Fitting a nanobody to the activator of photopigment and puc expression

The surface this nanobody covers is formed mainly by two helices and nearby loops, where aromatic and aliphatic side chains lie among polar and charged ones. It belongs to the activator of photopigment and puc expression from Phyllobacteriaceae. Every structure and binding effect described here is computed, and none is measured.

Target sequence: MYDQSLGVIRNLRSLPNWCAAKGTTLPDIRLTYVSTLRPVVAETDIRDLVAKAAEFNSAHGITGVLAVDGNRVCQILEGPETVVSALFKSIQHDQRHHTVVMLERRGIEKSGFESWGMVRQKMIDIVQHALTS

Starting nanobody sequence: EVQLVESGGGVVQPGGSLRLSCVASRILFDFDIMAWYRQTPGNQRDWLATILPGGVTRYADSVKGRFTVSRDNAKNTVYLQMNSLRPEDTALYYCRDFMRDYWGQGTLVTVSS

Backbone model:
């Protein structure tokens, strides 16, 4: 169970409109990646990142979790395919971490998260959750 | 270090148009998420539009259809084309490098008769 105080949330995305334009309203995806924070990233930097990520994700229809275990990171992102994919491109080039490895990218019909937030949990627990749900 | 410089603000009549520019001093601009905000006195900055890598855009409902964000990666520049301007669009407009949380100094837009 994640230690998040936010409970309010996103309903499932609408199904694509087959009559209007195929591929322009894609179903949501889940993207899971792991990475390693660089040593220069302090605790205050993580708090600032979480605040900014929460702002961005709320404004752009993204839910999920950022799990931090020491310098190891696992993030699950759920939302519109085009937005999540573009966000991941930016994440891959963020100099605050390295060794960014995607574990999973798949379509989803129902979000597994009501919002986006950070947790401090053992990496094995979060990775197991991502792969089994 | 990133430095952002907005320009293109000015005084315009209702119904008019302006194009704002934001020049960034960064080599990896192509992968930056850039956004436009505006602020009126005494209020928080309001999000208007975001442009992500690959040209993916999102807009606040208040400006959708009237404002268009675009980028020229060769010039490290983000644009905000503002059409059908209204008096309530009067504000200080900021661009933001979202991932690094850098803001420009802002460019003033005044919409009045």
């Amino acid at each position: 169970m994640y230690d998040q105080s936010l409970g309010v949330i996103r309903n499932l995305r609408s199904l694509p409109n087959w009559c209007a334009a195929k591929g322009t309203t894609l179903p949501d995806i889940r993207l899971t990646y792991v990475s390693t924070l660089r040593p220069v990233v302090a605790e205050t930097d993580i708090r600032d990142l979480v605040a900014k990520a929460a702002e961005f994700n709320s404004a752009h229809g993204i839910t999920g979790v950022l799990a931090v275990d020491g310098n190891r990171v696992c993030q699950i992102l759920e939302g519109p395919e085009t937005v999540v994919s573009a966000l991941f491109k930016s994440i891959q080039h963020d100099q605050r971490h390295h060794t960014v490895v995607m574990l999973e990218r798949r379509g989803i019909e129902k979000s597994g998260f009501e919002s986006w937030g950070m947790v401090r949990q053992k990496m094995i627990d979060i990775v197991q959750h991502a792969l089994t749900s | 270090e990133v430095q952002l410089v907005e320009s293109g603000g000015g005084v315009v009549q209702p119904g008019g148009s302006l194009r704002l520019s934001c020049v960034a001093s960064r080599i990896l601009f192509d992968f930056d998420i850039m956004a436009w905000y505006r602020q009126t006195p005494g209020n928080q900055r309001d999000w208007l539009a975001t442009i992500l890598p690959g040209g993916v855009t999102r807009y606040a409902d208040s400006v959708k259809g009237r404002f268009t964000v675009s980028r020229d990666n060769a010039k490290n520049t983000v644009y905000l084309q503002m059409n059908s301007l209204r008096p309530e669009d009067t504000a200080l407009y900021y661009c933001r490098d979202f991932m690094r949380d850098y803001w420009g100094q802002g460019t003033l837009v005044t919409v009045s008769s």

Residues are numbered sequentially along each chain, without an antibody numbering scheme. Each step makes a substitution in the template, meaning the best design so far, which at first is the starting nanobody.

What does serine in place of Asp101 do? In the binder's CDR3 loop, this aspartate lies against the target's Lys52 and forms a salt bridge with it. The substitution is predicted to weaken binding, so the template keeps aspartate. The variant cannot be placed reliably on the target, but a reasonable inference is that a short, neutral hydroxyl side chain cannot replace the attraction between opposite charges.

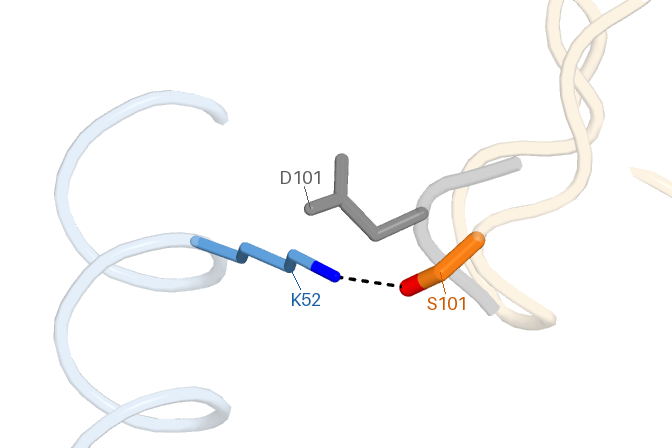
Serine in place of binder Asp101 near target Lys52, with the old side chain gray, the new one orange and target residues blue. Here and below, any dashes link polar atoms that lie close in one sampled model; the text counts only contacts that most of the models share.

How does the binder fare with tyrosine in place of Arg100? This CDR3 arginine has no lasting contact with the target. Computed binding goes up, and the variant becomes the template. The tyrosine only grazes the target's Gln95, but its binder neighbor Met99 now rests against the target's Ser90 and Asp94. The benefit may therefore be indirect, coming from how the loop settles.

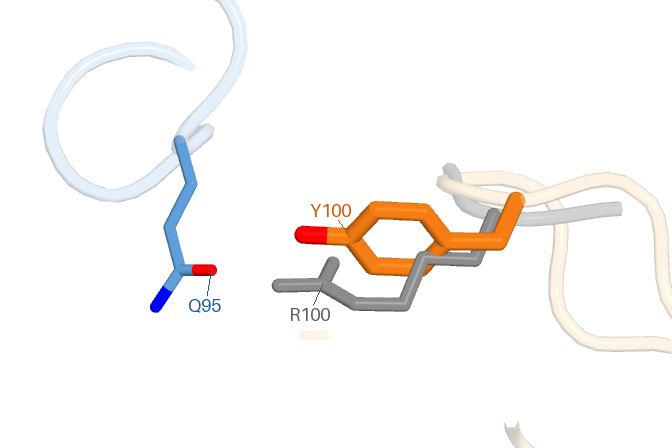
Tyrosine in place of binder Arg100, shown with target Gln95.

What follows from isoleucine in place of Phe98? The ring of this CDR3 residue sits against the target's Phe56. The modelled interaction gets weaker, and phenylalanine stays. No dependable arrangement emerges for the variant. Isoleucine is also hydrophobic, so the loss suggests that shape matters: a shorter, branched side chain may meet the target's ring less well than another ring does.

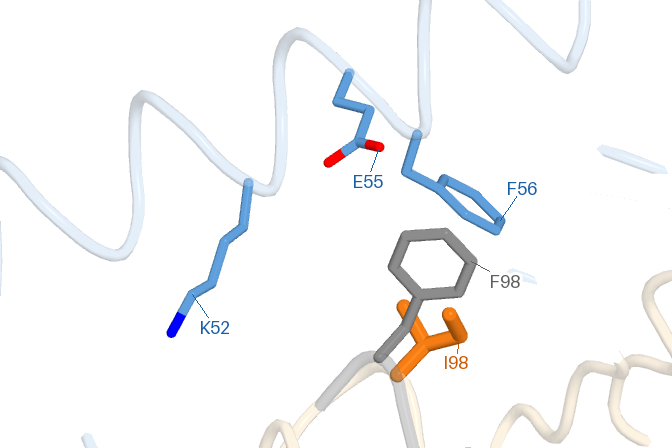
Isoleucine in place of binder Phe98, shown with target Lys52, Glu55 and Phe56.

What is the effect of histidine in place of Arg58? From CDR2, the arginine lies along the target's His60 and Val83. Computed binding goes down sharply, and the substitution is dropped. Where the variant would sit is uncertain. Histidine is shorter, stiffer and mostly uncharged, so it probably cannot cover the same stretch of surface.

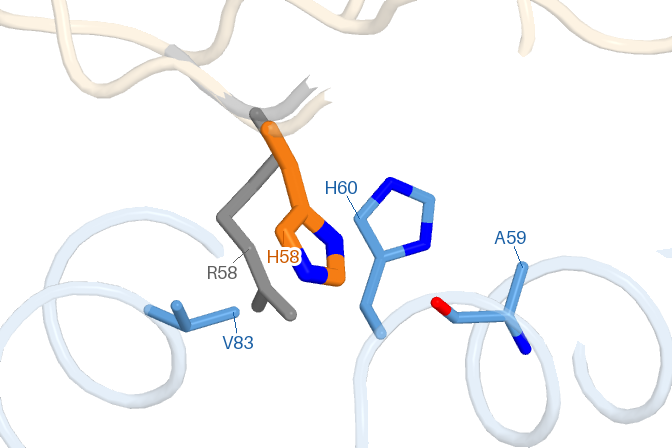
Histidine in place of binder Arg58, shown with target Ala59, His60 and Val83.

How does lysine in place of Arg58 compare with the template? The same contacts with the target's His60 and Val83 are at stake. This substitution is expected to reduce affinity, though less than histidine, and arginine remains. Lysine still meets His60 but no longer Val83. Elsewhere, binder Pro53 loses contact with target Ser90, while binder Tyr100 gains a hydrogen bond to the backbone of target Gln95. A flexible, positive side chain seems to do part of the job, with arginine's longer reach and flat tip perhaps supplying the rest.

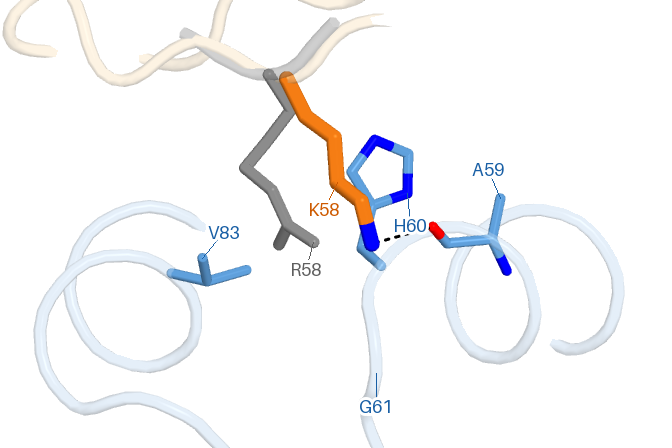
Lysine in place of binder Arg58, shown with target Ala59, His60, Gly61 and Val83.

What happens with glutamate in place of Ile33? This CDR1 isoleucine nestles against the target's Phe56 and Ser90. The modelled interaction gets much weaker, leaving the template unchanged. The variant's contacts cannot be assigned with confidence. A carboxylate beside the phenylalanine would probably have to shed water with no positive partner to compensate, a cost that isoleucine avoids.

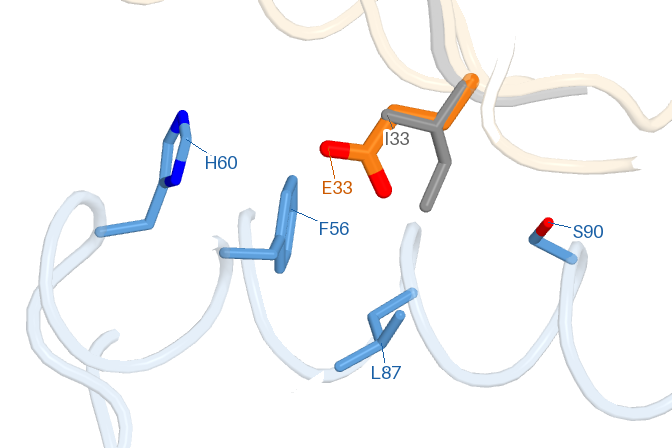
Glutamate in place of binder Ile33, overlaid on the template's pose with target Phe56, His60, Leu87 and Ser90.

What comes of proline in place of Thr50? The threonine, in CDR2, both touches the target's His60 and hydrogen bonds to it. Proline is predicted to weaken binding greatly and is not carried forward. The model gives no trustworthy placement for this variant. Proline lacks a hydroxyl and also constrains the backbone, so either a lost hydrogen bond or a distorted strand could be responsible.

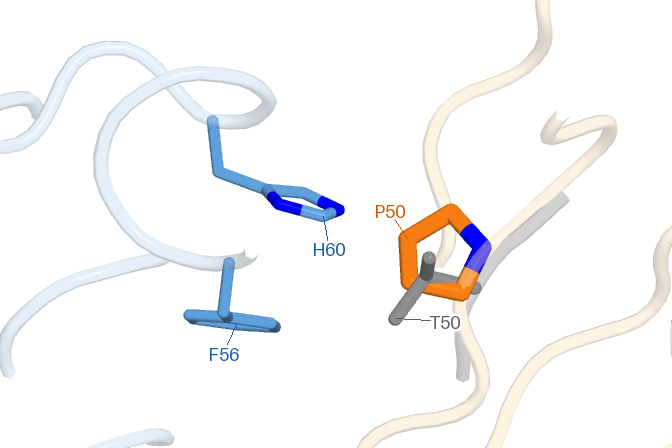
Proline in place of binder Thr50, overlaid on the template's pose with target Phe56 and His60.

What does tyrosine in place of Arg58 bring? The template's CDR2 arginine still spans the target's His60 and Val83. Computed binding goes down a long way, so arginine is retained. The variant's position on the target is unresolved. With both histidine and tyrosine faring worse than lysine, this site appears to prefer a long, flexible, positive side chain to a ring.

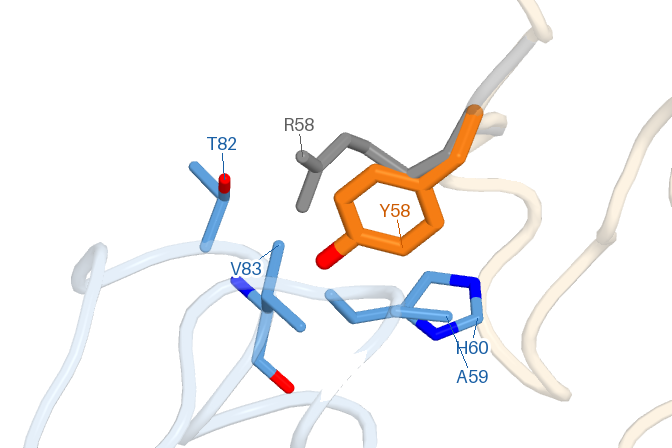
Tyrosine in place of binder Arg58, overlaid on the template's pose with target Ala59, His60, Thr82 and Val83.

How does the interface respond to histidine in place of Asp32? This CDR1 aspartate only brushes the target's Ser90. The modelled interaction gets stronger, and His32 joins Tyr100 in the template. The histidine makes no persistent contact with the target, so the contacts do not explain the gain. Removing a negative charge or altering the loop's preferred shape might contribute.

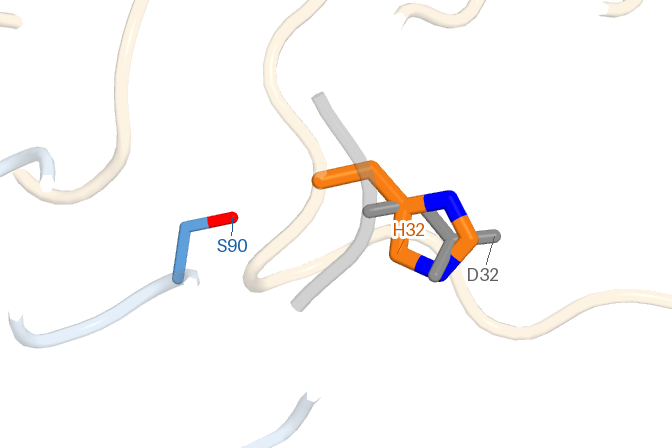
Histidine in place of binder Asp32, shown with target Ser90.

What results from glutamine in place of Phe31? This CDR1 residue sets its ring against the target's His93, while its backbone hydrogen bonds to the target's Ser90. The substitution is expected to reduce affinity greatly, and the template keeps phenylalanine. No reliable picture of the new contacts is available. Glutamine could in principle make the same backbone bond, which points to the ring as the important loss, perhaps because it also holds that backbone in position.

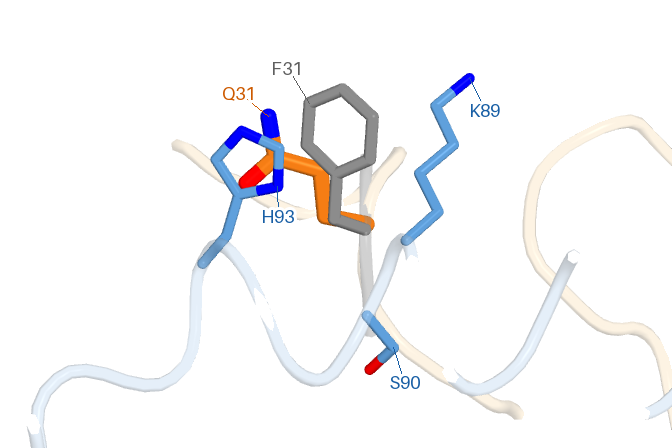
Glutamine in place of binder Phe31, shown with target Lys89, Ser90 and His93.

What changes with glycine in place of Leu52? The CDR2 leucine fits against a hydrophobic patch made of the target's Phe56, Ala86 and Leu87. Computed binding goes down steeply, so leucine stays. The variant has no well-defined seat on the target. Removing the side chain probably leaves the patch uncovered, and glycine may loosen the loop as well.

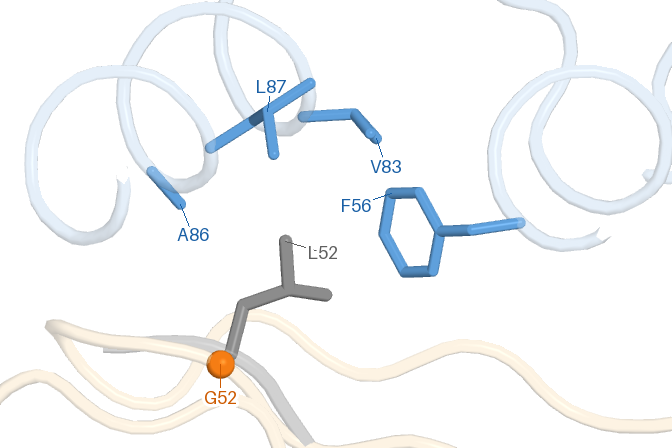
Glycine in place of binder Leu52, overlaid on the template's pose with target Phe56, Val83, Ala86 and Leu87.

How does leucine in place of Val56 turn out? This CDR2 valine touches the target's Ala86. The modelled interaction gets far weaker, and the substitution is set aside. The variant cannot be positioned with confidence. Since both side chains are hydrophobic, fit is the likely issue: alanine lets the binder approach the helix closely, perhaps leaving no room for the longer leucine.

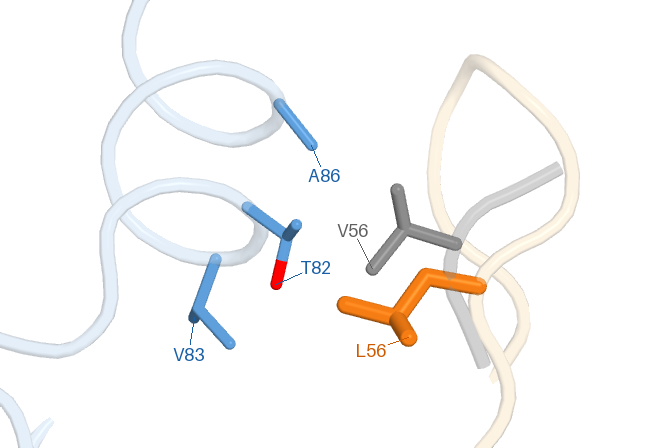
Leucine in place of binder Val56, shown with target Thr82, Val83 and Ala86.

What happens with phenylalanine in place of Met99? The CDR3 methionine rests on the target's Ser90 and Asp94, and its backbone hydrogen bonds to the target's Arg96. This step is predicted to strengthen binding greatly, and Phe99 enters the template. The backbone bond persists, but the ring lies against a different set of target residues: Lys52, Ala53, Phe56 and Leu87. The binder shifts, bringing its Phe98 against the target's Lys52 and Glu55, while its Asp101 loses the salt bridge to Lys52. Burying a rigid ring in this largely nonpolar site between the helices probably outweighs the lost charge pair.

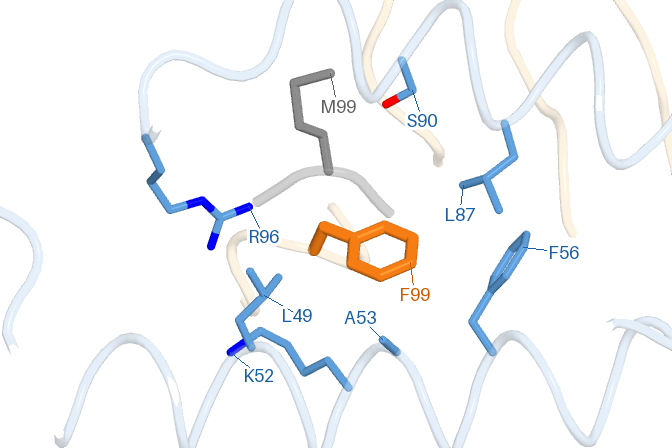
Phenylalanine in place of binder Met99, shown with target residues including Lys52, Ala53, Phe56, Leu87, Ser90 and Arg96.

What is the consequence of leucine in place of Pro53? In the current template, this CDR2 proline sits against the target's Lys89 and Ser90. Computed binding goes down markedly, and proline is kept. The variant's binding geometry is uncertain. Proline's compact ring may both shape the turn and fit close to the helix, roles that a bulkier, more mobile leucine would fill poorly.

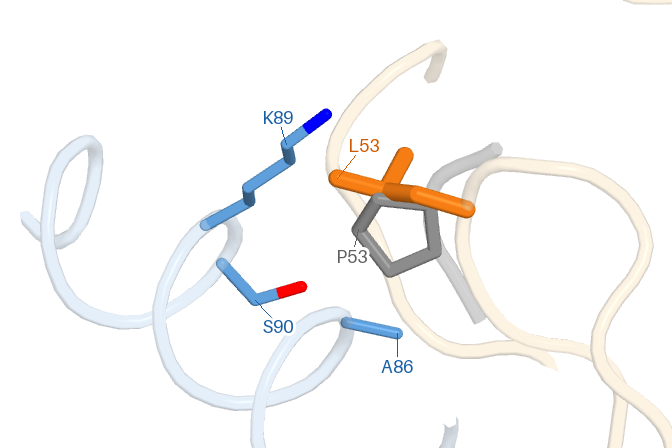
Leucine in place of binder Pro53, shown with target Ala86, Lys89 and Ser90.

What does lysine in place of Asp101 do? The CDR3 aspartate still touches the target's Lys52, now without a salt bridge. The substitution is expected to reduce affinity severely, so the template stands. No convincing complex emerges, but repulsion between the lysines is a plausible cause. That would fit the milder loss with neutral serine, although serine was tried on an earlier template.

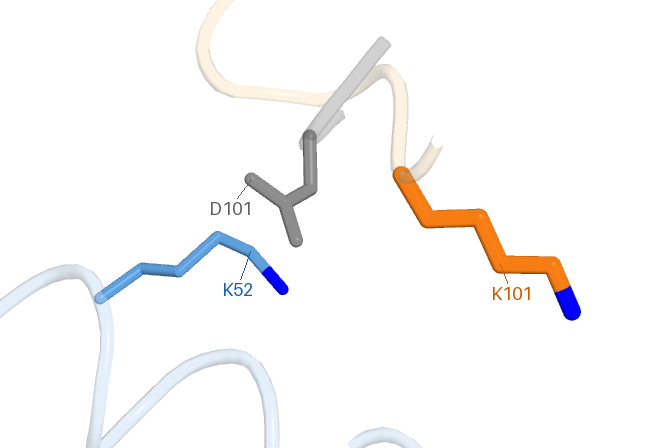
Lysine in place of binder Asp101, overlaid on the template's pose with target Lys52.

The best design overall carries histidine in place of Asp32, phenylalanine in place of Met99 and tyrosine in place of Arg100. Its modelled interaction is much stronger than that of the starting nanobody, and its interface is predicted with confidence.

Final nanobody sequence: EVQLVESGGGVVQPGGSLRLSCVASRILFDFHIMAWYRQTPGNQRDWLATILPGGVTRYADSVKGRFTVSRDNAKNTVYLQMNSLRPEDTALYYCRDFFYDYWGQGTLVTVSS

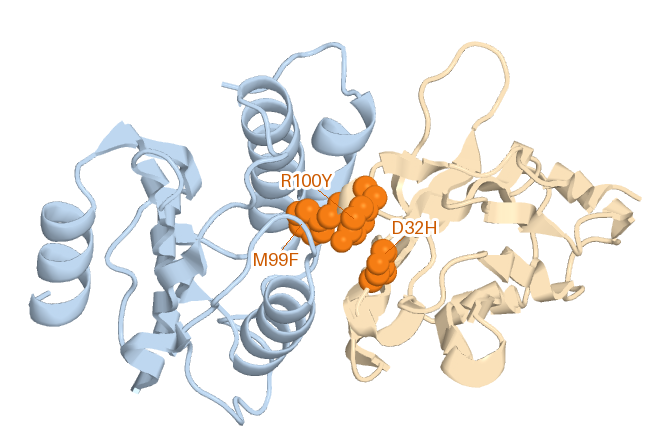
The whole final complex, with the target pale blue, the binder pale orange and the side chains that differ from the start as orange spheres.

The predictions favor a binder that covers the nonpolar surface around the target's Phe56, Ala86 and Leu87 with closely fitting side chains. On the binder, that means aromatic rings at Phe98 and Phe99, aliphatic bulk at Ile33 and Leu52, and compact residues at Pro53 and Val56. Around this center, they favor binder Phe31 against target His93, the hydroxyl of binder Thr50 at target His60, and a long arginine at binder position 58, which in the final complex meets target Trp18, His60 and Val83. Aspartate is preferred at binder position 101, beside target Lys52.

The binder's His32 and Tyr100 are favored despite little or no direct contact. Its Arg96 forms a salt bridge with target Glu55 and its framework Trp47 touches target Leu15, but no step tests either. The predictions argue against putting charge or polarity at the binder's hydrophobic contacts, stripping away their side chains, placing proline at position 50 or a ring at 58, and facing target Lys52 with a positive charge. Even swaps within a chemical class can lower computed binding, so a side chain's shape deserves as much care as its chemistry.